Refining a minibinder against the methyltransferase RsmD

The target is the bacterial 16S rRNA methyltransferase RsmD: MRLVGGELGGRTIRTGQGPGYRPATARVRESLFSMLDSLGIDWLGLDVLDGFAGSGALGFEALSRGARRAVFVERSDKAAKIIRANADLLGLRQDRYMVFRDDVVRFFLQGPPMEFGLCFLDPPYGLGLLEPALEALIRSQRLQSGGIVCAEIERDLEVHLPRDHGLSELKDREYGQTRIRIWTRN

The starting design is a 68-residue minibinder: SKEALERLKRELYDAMWDVLSRYEHIKAAHEGDEGNEDMKKLTKIMKILLRIFRAAMEIIRALLRRFD

Backbone model:
Amino acid sequence: MRLVGGELGGRTIRTGQGPGYRPATARVRESLFSMLDSLGIDWLGLDVLDGFAGSGALGFEALSRGARRAVFVERSDKAAKIIRANADLLGLRQDRYMVFRDDVVRFFLQGPPMEFGLCFLDPPYGLGLLEPALEALIRSQRLQSGGIVCAEIERDLEVHLPRDHGLSELKDREYGQTRIRIWTRN
Amino acid sequence: SKEALERLKRELYDAMWDVLSRYEHIKAAHEGDEGNEDMKKLTKIMKILLRIFRAAMEIIRALLRRFD
């Protein structure tokens, strides 16, 4: 998989393999980061979460564009090792990232007291994982004021947020069977 | 002052990040050595430090809310 932009644009990262592996396409990643730029995101000094990290593509794209630091959360031991190998391959200093082998809801509720200006939530389709992750993110107050959370979901998924959740929707875009939704915290 | 509390919050958060990132990389390098007594002690100490950081950050956030 090739990173699409920033300082590391054109560099290749290793990806997971096997049944059910479905990484975001370069086109979808390019669209997502274009939307983030158009929303006026300031990469300098930004702490980013890649909450269902997989190979770490989204977190690495953010680091490539100047994000200060990234946290990758991934349940799979194999995927977590791939993320660390990719960070080494890209020459990233160890103070630019951390990898937690953890469930993202557990990380939000019980993990170190970290806060993020940008969160990616790209769960596997069809498992009902997005809403619990969003609820945990909101309740644990892990998203900084003015921070942004991005979700990549199947097109027809309805997203139900808790009452008084404090998010405002910024974008809702479809790309075939994929839908990208972006919220900001008030 | 609000500015002093914001500076403390930022400095404490960055210190926590630096310590935690070093610990997480050390832990990753020792995967497969689960019987290591020194790693077990380091992990226990890190859990204590994280509880302290969490409490400190909560207090600072509460103090900052009083300025608005």

The site centres on a hydrophobic patch formed by target strand residues V71, M98 and F100 and loop residues P112, P113 and M114. Around it lie the target's positive R68 and R69 and negative D47 and E115. Two binder helices face this surface.

All structures and outcomes here come from computation, not measurement. Each mutant is built on and compared with the incumbent, the best design so far, and its changes carry forward only if it scores above that design.

What happens with H25Q in the first helix and R61F in the second?

Prediction: The mutant scores below the incumbent. Histidine rests against target Q94 and Y97, while glutamine keeps only Q94. Phenylalanine gives up arginine's salt bridge to target E115 and finds no lasting partner. Either loss could be responsible.

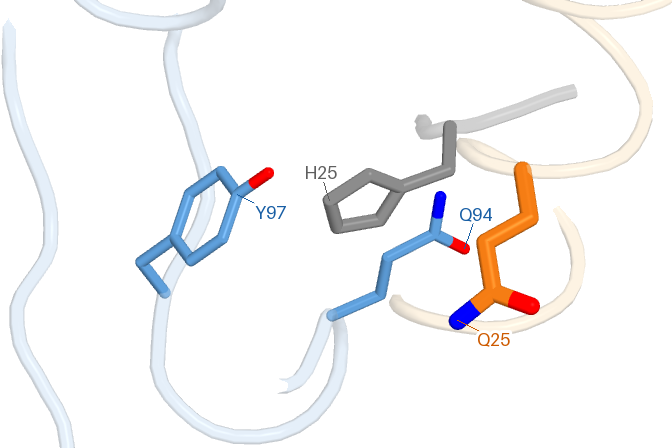
H25Q beside target Q94 and Y97, with the old side chain gray, the new one orange and target residues blue. Throughout, dashed lines are the polar contacts of just the one model drawn; the text follows the consensus of the predictions, so the two can differ.

How does H25I fare on its own?

Prediction: It is predicted to diminish binding. Isoleucine also keeps target Q94 and loses Y97, and binder E24 and A28 lose their contacts with target F100 and R84, respectively. Histidine may help seat this stretch of helix.

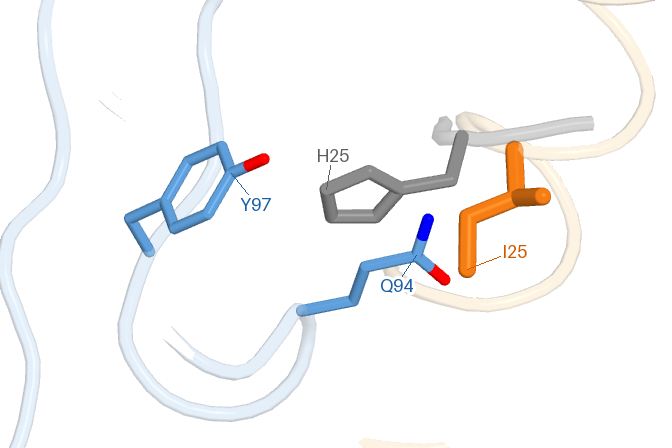
H25I with target Q94 and Y97.

What about D14T in the first helix with E31M in the following loop?

Prediction: The modelled interface deteriorates sharply. Neutral threonine cannot replace aspartate's salt bridges to target R68 and R69. Methionine removes a negative charge near target D77 but makes no steady contact. The lost bridges are the likelier cause, though the changes are not separated.

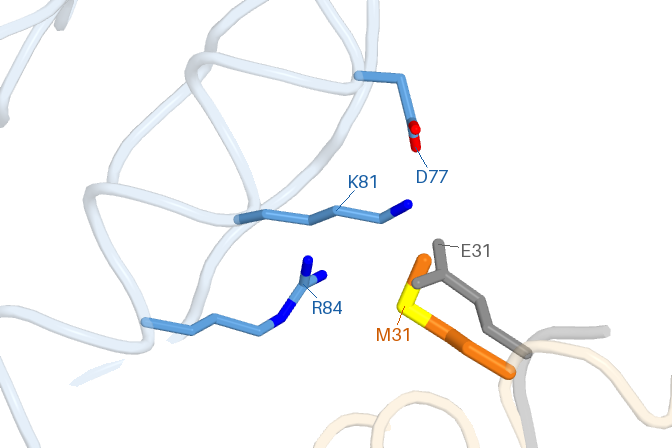
E31M with target D77, K81 and R84.

What comes of pairing D14W with L20V along the first helix?

Prediction: Predicted binding is reduced. Tryptophan only grazes target R68, and the salt bridges vanish again. Valine retains leucine's contacts with target M98, F100 and P112 and adds M114, so suspicion falls mainly on the missing aspartate.

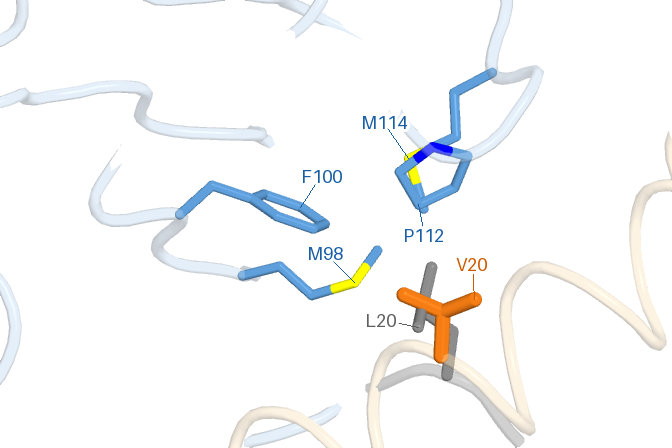
L20V with target M98, F100, P112 and M114.

How do Y13N and E24L, both in the first helix, compare?

Prediction: The pair is predicted to be tolerated, with no clear gain. Tyrosine hydrogen-bonds to target D47 and the E115 backbone and lies against M114. Asparagine keeps only the backbone bond, while leucine holds target M98 but loses F100. A new salt bridge from binder K9 to target E115 may compensate.

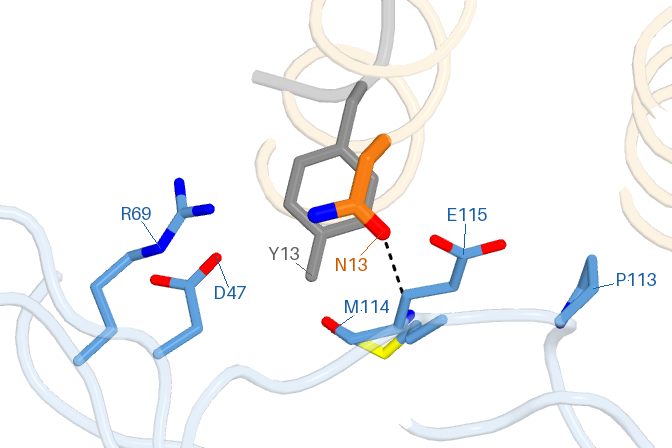
Y13N with target D47, R69, P113, M114 and E115.

What does a negative charge do there, as in Y13E?

Prediction: Predicted binding is essentially unchanged. Glutamate loses tyrosine's contacts and sits near the like-charged target E115. The binder's K9 again bridges to that residue, possibly offsetting the cost.

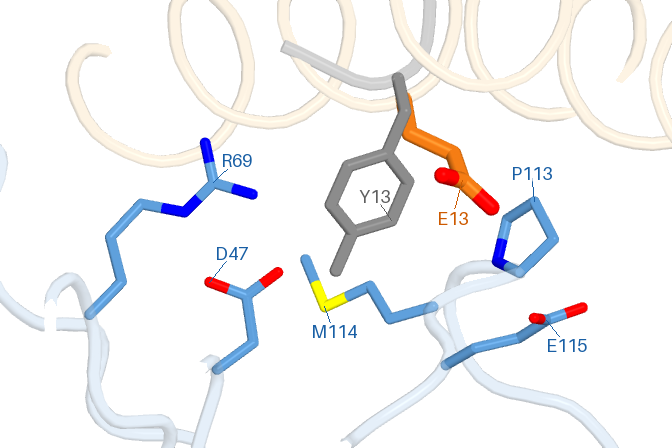
Y13E with target D47, R69, P113, M114 and E115.

And Y13L, together with the loop change G35E?

Prediction: The mutant scores about level with the incumbent. Leucine leans on target E115 without tyrosine's hydrogen bonds, and the binder's K9 bridge reappears. Position 35 has no stable target contact before or after.

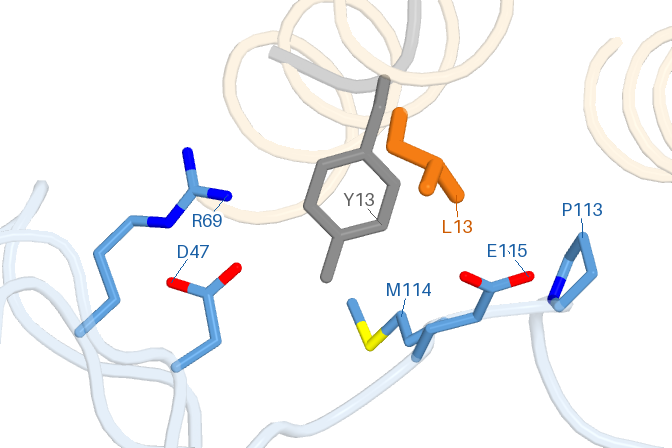
Y13L with target D47, R69, P113, M114 and E115.

What is the effect of Y13Q?

Prediction: It is predicted to boost binding, and this mutant becomes the incumbent. Glutamine drops the bond to target D47 but hydrogen-bonds to the backbone of P113 and E115 while fitting against M114 and E115. The binder's K9 bridge forms too, but it accompanies every replacement here, so it cannot alone explain the gain. Longer than asparagine and uncharged unlike glutamate, glutamine may have the reach and chemistry this loop prefers.

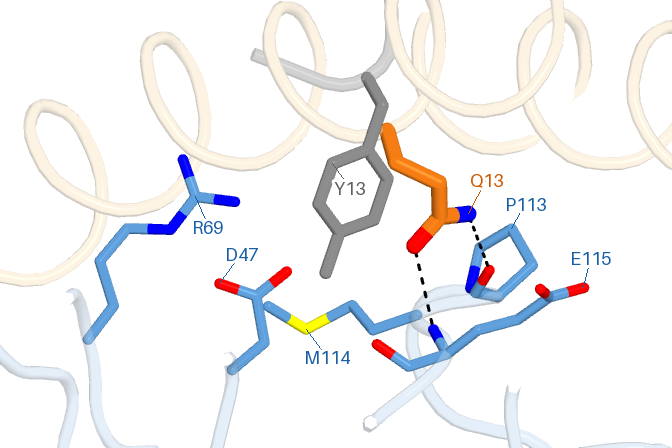
Y13Q with target D47, R69, P113, M114 and E115.

What follows from E31Q and R61T?

Prediction: The pair is predicted to be severely damaging. Glutamine turns a repulsion with target D77 into a hydrogen bond, which looks helpful. The short threonine, however, loses arginine's salt bridge to target E115 and its backbone bond and packing with Q141. Binder K9 and Q13 also lose packing, suggesting that R61 anchors this end of the interface.

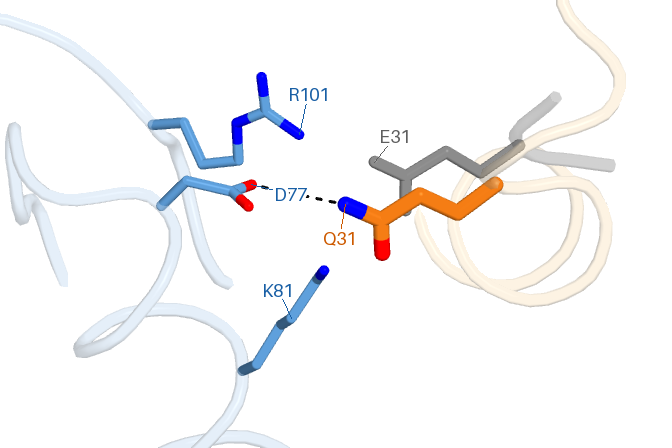
E31Q with target D77, K81 and R101.

How does the first helix respond to E24M and I26R?

Prediction: The modelled interface improves, and both changes carry forward. Methionine touches target M98 and F100 as glutamate did, but an uncharged, oily side chain plausibly suits them better. Position 26 makes no steady target contact in either form, though a contribution from it cannot be excluded.

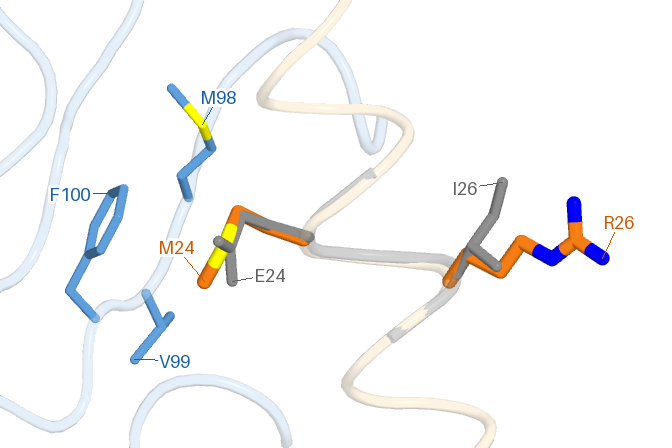
E24M and I26R with target M98, V99 and F100.

What does F53W do in the second helix?

Prediction: Predicted binding is about the same, so phenylalanine stays. The larger ring turns a glancing touch on target P113 into proper packing, while binder L20 loses contact with target M114. The effects may cancel.

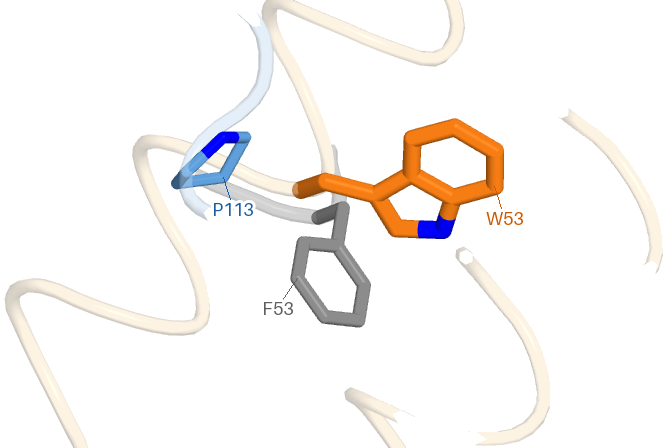
F53W with target P113.

What if F53W comes with D68E at the binder's tail?

Prediction: The mutant roughly ties with the incumbent. Tryptophan again settles against target P113, and neither acid at position 68 engages the target. Binder W17 trades some partners without evident benefit.

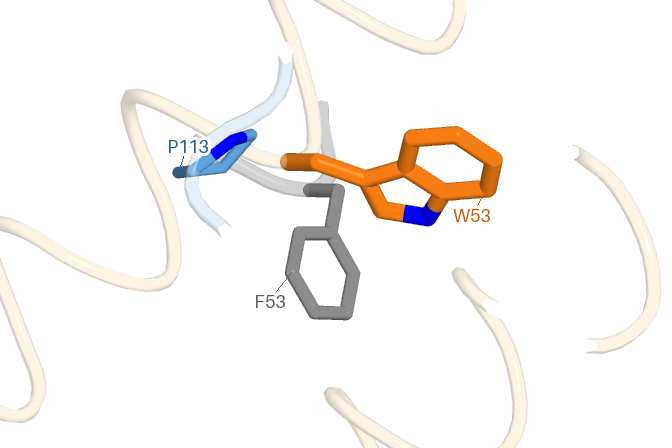
F53W with target P113.

What about R7E, a charge reversal early in the first helix?

Prediction: It is predicted to be tolerated but brings no advantage. Neither side chain has a steady target partner, which probably explains the indifference.

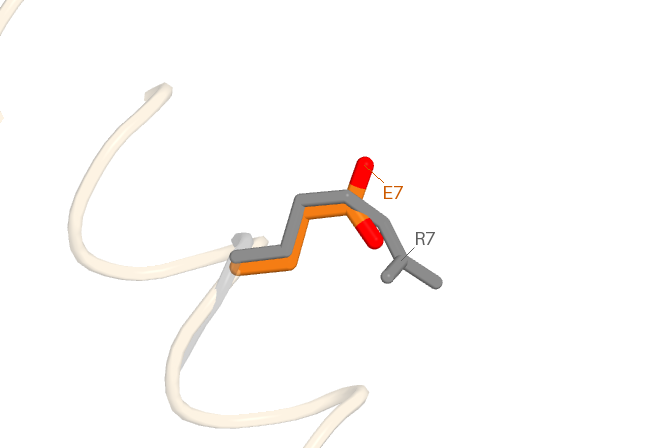
R7E, with no target residue near enough to draw.

And F53W combined with V19P in the first helix?

Prediction: The mutant scores above the incumbent and replaces it. Tryptophan now lies against target M114 as well as P113. Binder Q13 exchanges its bond to the target P113 backbone for one to D47, and binder M16 leaves P113. Since F53W alone is neutral, proline appears to matter, by itself or in combination. Position 19 has no steady target contact either way, so direct contacts do not explain this. Proline often bends helices and may reposition its neighbours.

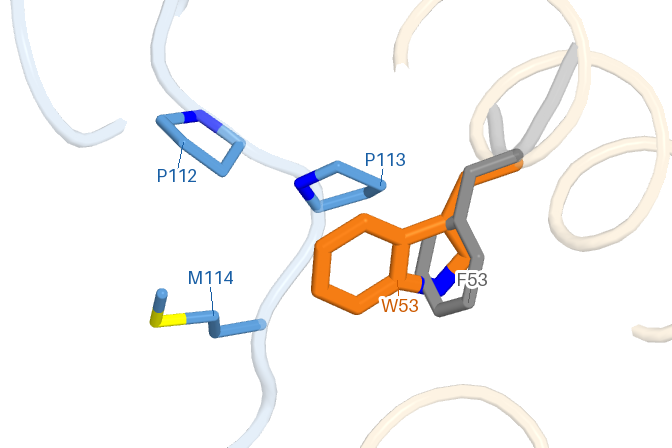
F53W with target P112, P113 and M114.

How does a larger ring, H25Y, fare in this background?

Prediction: Predicted binding is effectively unchanged. The incumbent's histidine both touches target Q94 and Y97 and hydrogen-bonds to their backbone. Tyrosine keeps only the packing on Q94, and binder S21 loses its bond to that residue's backbone. The contacts do not explain why this costs so little.

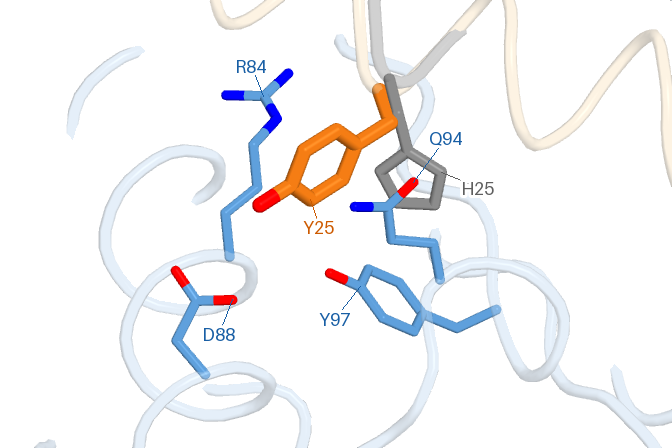
H25Y with target R84, D88, Q94 and Y97.

What about a smaller side chain, H25T?

Prediction: This mutant also scores about level, and histidine stays. Threonine likewise retains only packing on target Q94, and the binder's S21 bond disappears. Position 25 may be more forgiving in this background, although the earlier replacements were different residues.

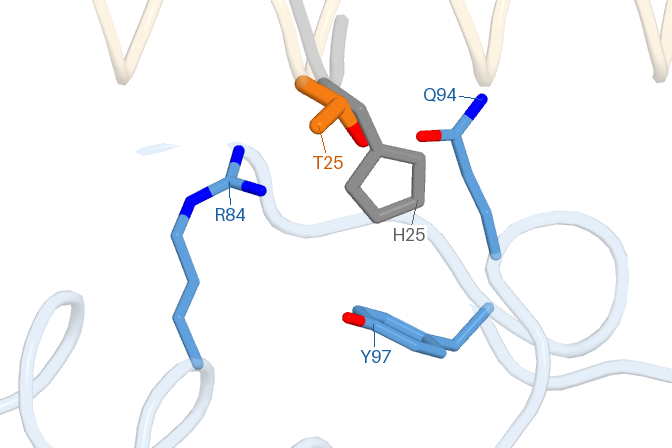
H25T with target R84, Q94 and Y97.

The best design overall carries Y13Q, V19P, E24M, I26R and F53W. It scores far above the start, and its interface is predicted with confidence.

Its sequence is: SKEALERLKRELQDAMWDPLSRYMHRKAAHEGDEGNEDMKKLTKIMKILLRIWRAAMEIIRALLRRFD

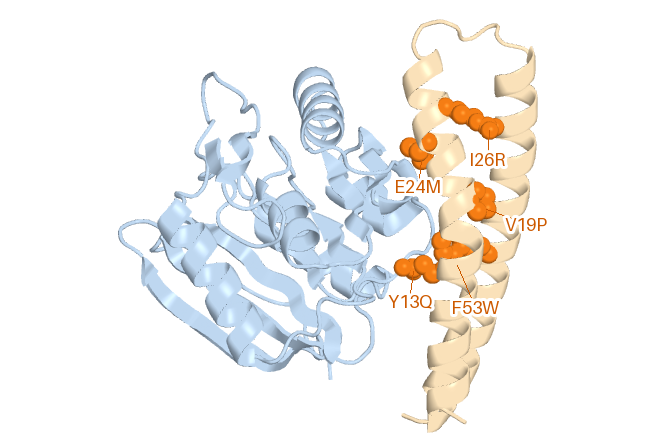
The final complex, with the target pale blue, the binder pale orange and side chains that differ from the start as orange spheres.

For this target, the predictions favor a hydrophobic centre flanked by complementary charges. Binder W17, L20 and M24 cover the strand surface around target M98, while binder L50, W53 and M57 meet the loop around target P113. Several of these were never varied, so their importance is inferred from contacts. At the edges, the favored binder has an acid at 14 facing target R68 and R69, and an arginine at 61 facing target E115.

Glutamine is the best residue tried at binder position 13, where it bonds to the target's loop backbone. Nothing tried betters histidine at 25, and tryptophan at 53 is favored when accompanied by proline at 19. Changes at the noncontacting positions 7, 35 and 68 show little effect. Above all, the predictions argue against giving up the salt bridges of binder D14 or R61: although each is only replaced alongside another change, every such mutant scores below its incumbent.